Designing a minibinder against a DUF5130 family protein

The surface in question belongs to a DUF5130 family protein from Actinomycetota. It takes in exposed β-strands and the helices and loops flanking them, where hydrophobic patches alternate with charged side chains. A 67-residue minibinder covers it with strands and helices of its own. Every structure and every verdict on binding here comes from computation, not experiment.

Target sequence: MALGSDFSRGQVSELQRVIDLGRQISGLGFGIYIGELPDGRESAIARHAQLADAPAAVLVAVDPAARSIEIVTGSHAFRVLDDRSCELAVLAMKSSFEAGDLVGGVRDAVNLLAQRARAPHTAHLQEPV

Starting binder: DEVVVGDRTYLIDPDGRIVARTMSARFRVTPERLRRIIRAVARLARASGSTADLEISSEAHEELLRR

Structure prediction before any mutation:
Amino acid sequence: MALGSDFSRGQVSELQRVIDLGRQISGLGFGIYIGELPDGRESAIARHAQLADAPAAVLVAVDPAARSIEIVTGSHAFRVLDDRSCELAVLAMKSSFEAGDLVGGVRDAVNLLAQRARAPHTAHLQEPV
Amino acid sequence: DEVVVGDRTYLIDPDGRIVARTMSARFRVTPERLRRIIRAVARLARASGSTADLEISSEAHEELLRR
Repeated sequence: MALGSDFSRGQVSELQRVIDLGRQISGLGFGIYIGELPDGRESAIARHAQLADAPAAVLVAVDPAARSIEIVTGSHAFRVLDDRSCELAVLAMKSSFEAGDLVGGVRDAVNLLAQRARAPHTAHLQEPV
Repeated sequence: DEVVVGDRTYLIDPDGRIVARTMSARFRVTPERLRRIIRAVARLARASGSTADLEISSEAHEELLRR
């Protein structure tokens, strides 16, 4: 029934959808990069700087060959997303990647970050303001 | 300039303002599972058109698959 290329296009569409939805619910831009980060953190920073409205943007970058994750948060986005939210996103990604689910891990991380940025006053242990 | 606190790095401009923060982590997978992930990335890269906010690249990783 399903062809391999149709399955991959579905996964790409899902990643794009979570980026678009994340912007809609949080007001932050979200970027996803999966590929080589030859200088690790510095490569991720450079890619984040190329996003539209980088101060209000978050990049989720994964270099599978290096087994590395980088989340880069712009200066405005940092005011809305606390360290705990980024830690939770990293933990979710680590768990999914270790199970072999790259796309699911990245999708869930962006969803988590967007929802925590949108609803600070619905998280009882988060500051409402 | 950079200020490192644990797994976080804060980028600071000359005026002392935070420009960005990074959070770095690593994950563990067996070499076999990693090869499957890299093959999946190659398929996703072919299915994806690069946009400003979504890029999937397999060019450097393709050499690992040839081993």

In each round, a script makes replacements in the incumbent, the best binder so far, and the variant is compared with it.

1. V19->T/T22->V/S57->D is favored by the calculation and becomes the incumbent. Binder positions 19 and 57 keep their backbone hydrogen bonds to target S75 and I34. On the binder's third strand, V22 gives up threonine's contact with target R41 but stays against I45 and V72. Trading a hydroxyl for a methyl plausibly suits those hydrophobic neighbors, though the three replacements share the credit.

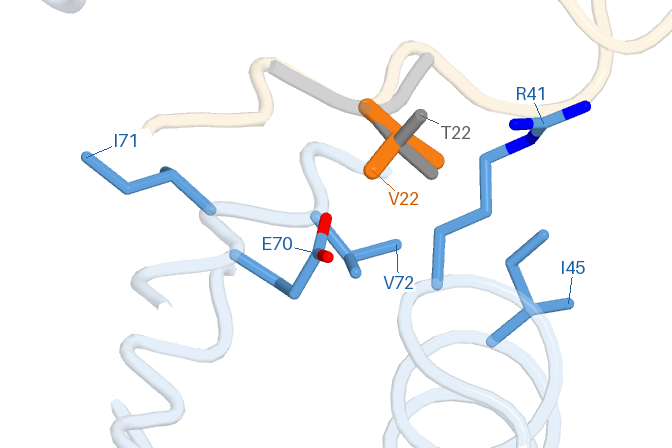
T22->V near target R41, I45 and V72, with the old side chain gray, the new one orange and target residues blue. Throughout, dashed lines are the polar contacts of just the one model drawn; the text counts only contacts that most of the models share.

2. R26->K/E55->D/I56->V comes out about even, so the incumbent stays. Binder K26 still hydrogen-bonds to the backbone of target A66, and D55 preserves both the strand pairing and the salt bridge with target R47. The smaller V56 only grazes target I34. These conservative changes appear to be tolerated.

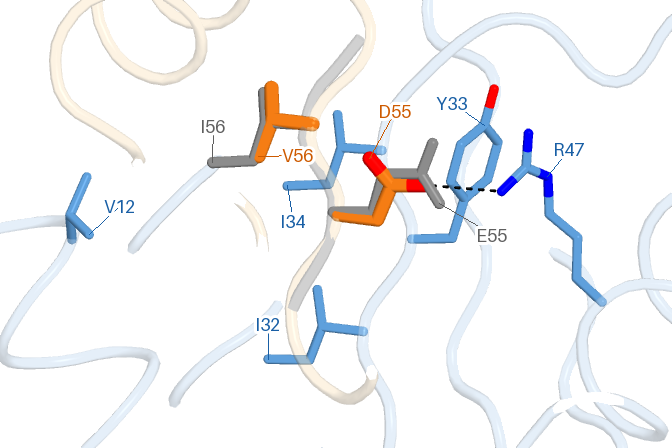
E55->D and I56->V beside target I32, Y33, I34 and R47.

3. E2->I/Y10->H/D57->Y is strongly disfavored. Binder position 2 loses its salt bridge with target R41, and position 10 lets go of target F78. Y57 abandons the backbone pairing with target I34 and turns up by Q16, G31 and L51, which suggests that the binder's fourth strand has been displaced.

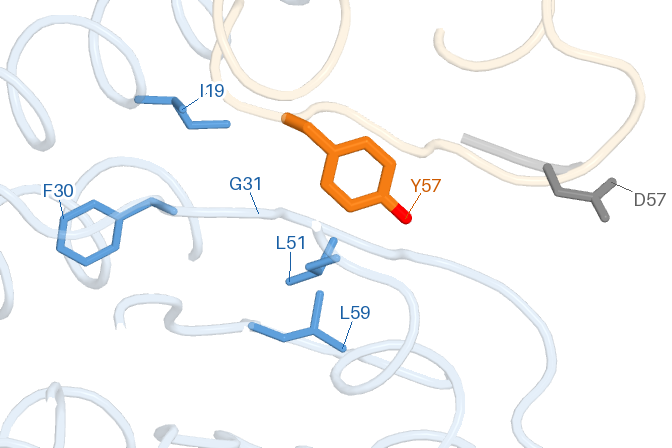
D57->Y near target I19, G31 and L51, with the old binder laid onto the new pose.

4. The calculation disfavors R21->K/V22->L/I56->Q. Binder K21 keeps the salt bridge with target D83 but drops the hydrogen bond to L81's backbone, while the longer L22 reaches target R41. Polar Q56 makes no lasting contact where isoleucine lay against target I34. The binder also shifts, so the cost is hard to localize.

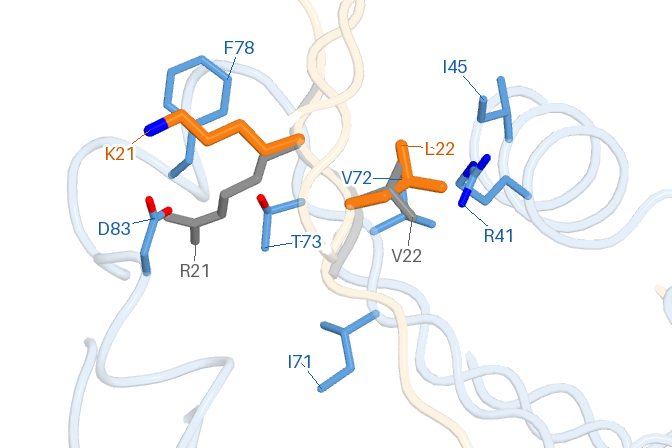
R21->K and V22->L among target R41, I45, V72, F78 and D83.

5. L11->F/L34->E/A52->Y is disfavored as well. Binder F11 meets target I45 as leucine did, and Y52 finds target A52. In the binder's first helix, E34 exchanges a nonpolar contact with target P64 for a salt bridge with R67, while binder V29 loses its backbone hydrogen bond to that arginine. The new charge pair may be poor compensation.

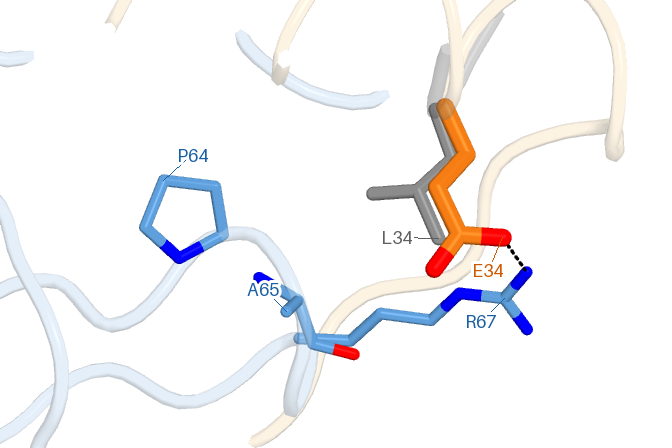
L34->E beside target P64, A65 and R67.

6. With F27->W/R43->Y/A47->N, the calculation again prefers the incumbent. Binder W27 retains phenylalanine's contacts with target R67, S68, I69, K94 and F97, and adds P64, but binder L34 loses that proline. The larger ring may crowd its surroundings. Y43, like the arginine before it, only brushes target S8, and N47 loses alanine's contact with target R9.

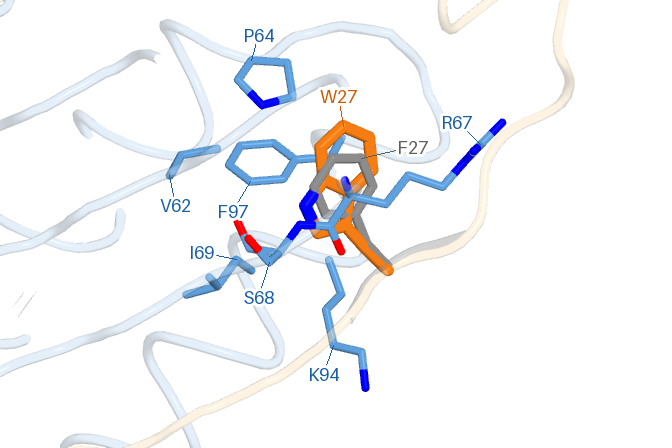
F27->W among target P64, R67, I69, K94 and F97.

7. R8->H/R21->L/H61->F is neither favored nor disfavored, and is not kept. Both binder arginines surrender their salt bridges to the target's D83/E87 patch, although H8 hydrogen-bonds to E87 and L21 still touches F78. F61 covers the same target loops as histidine without its hydrogen bonds. Those polar interactions seem dispensable in this combination.

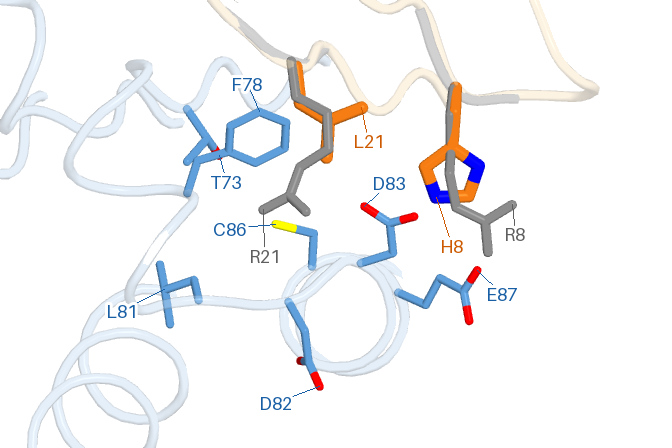
R21->L and R8->H facing target F78, D83 and E87.

8. F27->M/R33->Y/L54->Q is heavily disfavored. Binder M27 picks up target V62 but loses S68 and K94, and Y33 trades a hydrogen bond to target E98's backbone for contact with P64. Binder Q54 leaves the patch that leucine covered, target L15, Q16 and I32. The binder moves, plausibly because separate hydrophobic anchors weaken together.

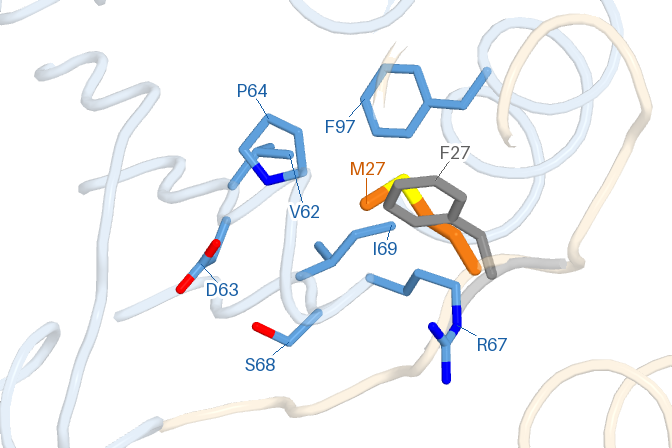
F27->M among target V62, R67, I69 and F97.

9. I18->H/F27->M/L34->I also falls far behind in the calculation. Binder H18 loses isoleucine's contact with target F78, and the branched I34 rests against target R67 instead of P64. M27 again misses target S68 and K94. Flexible methionine may fill this site less well than a flat ring, though it is not tested alone.

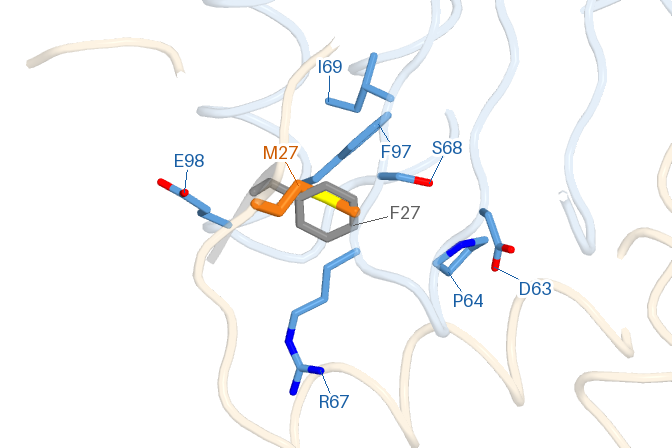
F27->M near target R67, S68, I69 and F97.

10. R21->H/A25->V/T51->I is roughly a draw, leaving the incumbent in place. Binder H21 replaces the salt bridge to target D83 with a hydrogen bond and stays against F78. V25 reaches target V90 and K94, while I51 touches target Q16 without threonine's hydrogen bond. As in round 7, arginine looks optional at binder position 21.

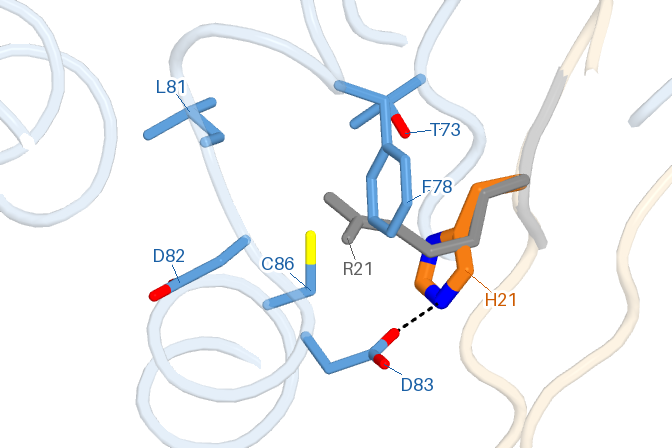
R21->H beside target F78, D83 and C86.

11. The calculation disfavors L11->H/S48->N/D57->Q. Binder H11 and N48 still meet target I45 and V12, and Q57 keeps the backbone pairing with target I34 while touching Y33. Setting polar histidine against isoleucine may cost something, but the largely unchanged contacts do not clearly explain the result.

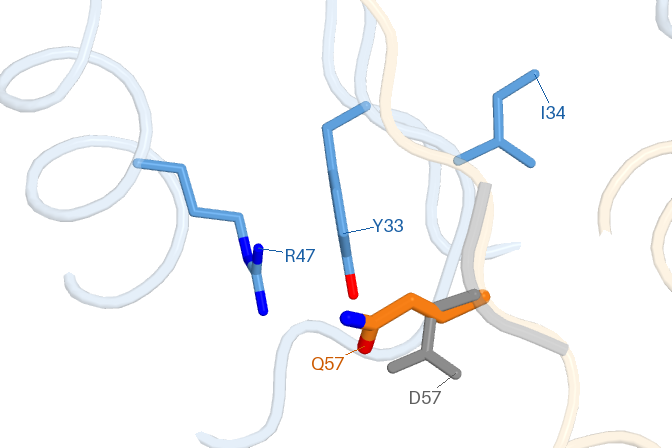
D57->Q beside target Y33, I34 and R47.

12. V22->H/L34->Q/D57->N is disfavored despite its new hydrogen bonds. Binder H22 bonds to target E70 but leaves V72. Q34 bonds to target R67 and the backbone of P64 and A65, in place of leucine's nonpolar contact. Binder N57 loses the pairing with target I34 and lies by L51. The polar gains apparently do not repay the losses.

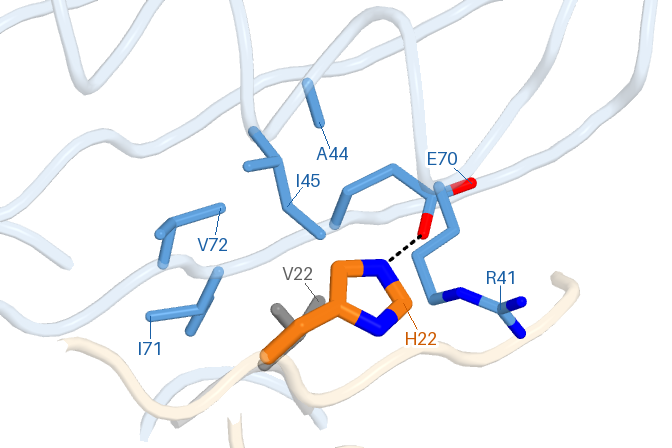
V22->H among target R41, I45, E70 and V72.

13. E2->R/V4->T/M23->L is favored by the calculation and takes over as incumbent. Binder E2 paired with target R41 but sat near the like-charged E42; R2 forms a salt bridge with E42 instead, while T4 hydrogen-bonds to R41. Binder L23 keeps the strand pairing with target I71 and the contacts with C86, E87 and V90. Better charge matching is a plausible contributor, though no replacement is isolated.

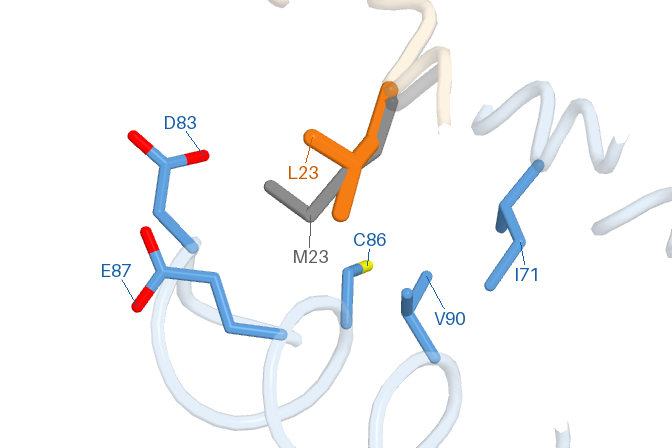
M23->L against target I71, C86, E87 and V90.

14. Against this new incumbent, R8->Y/V29->A/R33->Y is disfavored. Binder Y8 swaps salt bridges for hydrogen bonds at target D83 and E87. A29 keeps its backbone bond to target R67 but loses valine's side-chain contacts with R67 and E98. Binder Y33 settles against target F97 and G100, which binder I37 no longer reaches, so the tyrosine may simply displace a useful neighbor.

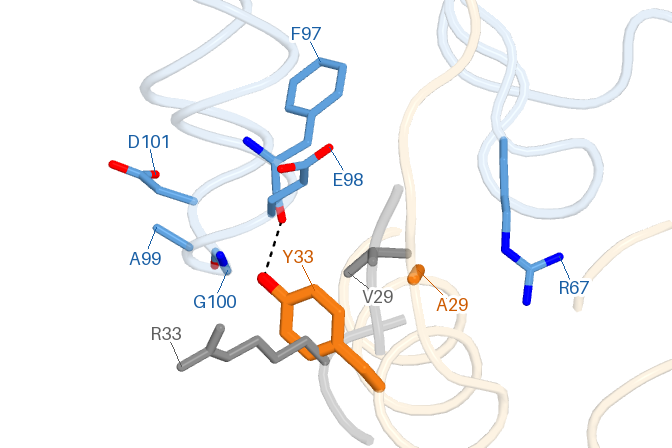
R33->Y and V29->A near target R67, F97, E98 and G100.

15. L23->N/R26->N/A47->K is disfavored by a wide margin. Binder N23 hydrogen-bonds to target D83 but withdraws from E87 and V90, and binder A25 loses V90 too. N26 bonds to target R67 and K94 instead of A66, and K47 loses touch with target R9. Uncovering hydrophobic V90 is a likely part of the cost.

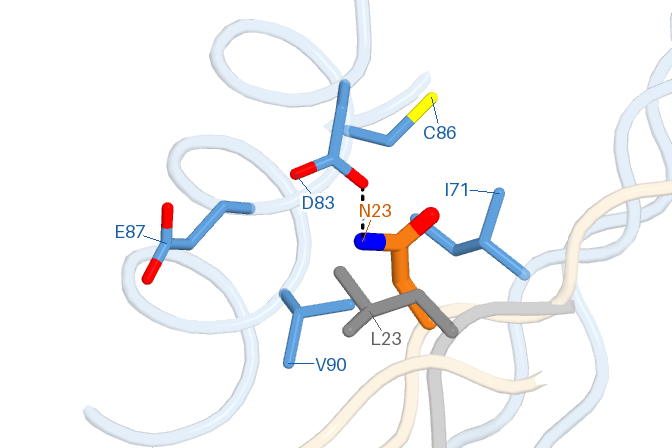
L23->N near target D83, C86, E87 and V90.

16. The calculation strongly disfavors F27->E/V29->M/L34->E. It cannot place this variant reliably on the target, so the new contacts are unknown. In the incumbent, binder F27 lies against target I69 and F97, V29 against R67 and E98, and L34 against P64. Putting negative charges at two of these nonpolar positions probably undermines the region.

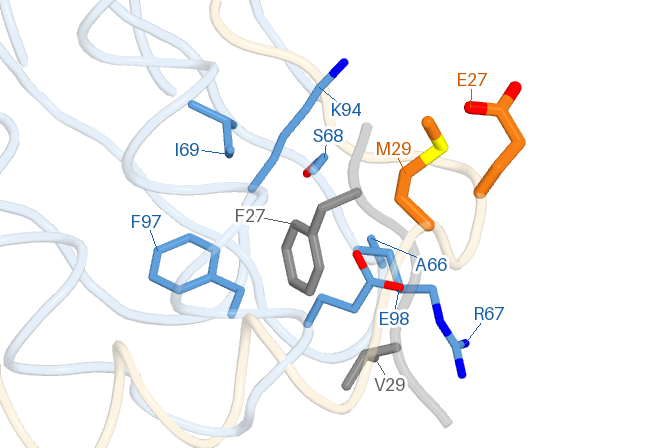
F27->E and V29->M near target R67, I69, F97 and E98, with the variant laid onto the earlier design's pose.

The best design overall comes from round 13 and carries E2->R/V4->T/V19->T/T22->V/M23->L/S57->D. The calculation favors it over the start and predicts its interface with confidence.

Final binder: DRVTVGDRTYLIDPDGRITARVLSARFRVTPERLRRIIRAVARLARASGSTADLEIDSEAHEELLRR

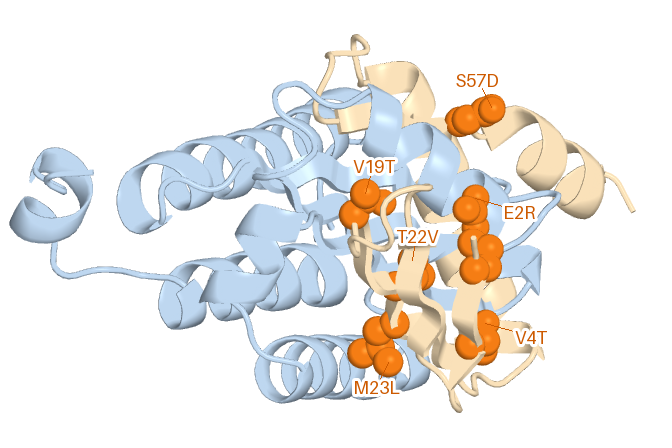
The final complex, with the target pale blue, the binder pale orange and side chains that differ from the start as orange spheres.

What does this target want? The predictions favor backbone pairing along two strand edges: binder residues 19 to 27 with target S75 to R67, and binder 53 to 57 with target I32 and I34. Around that frame they favor fitted hydrophobic side chains: binder V22 at target I45 and V72, L23 at V90, F27 at I69 and F97, L34 at P64, and L54 at L15 and I32. At the rim, they favor binder R2 and T4 facing target E42 and R41, with aspartate at binder position 57. Binder positions 21 and 55 look more forgiving.

Since replacements always come in groups, each preference is an inference. Still, the predictions argue against making the hydrophobic anchors polar, exchanging binder F27 or L34 even for the other nonpolar residues tried, and gaining a hydrogen bond at the expense of strand pairing or a snug fit.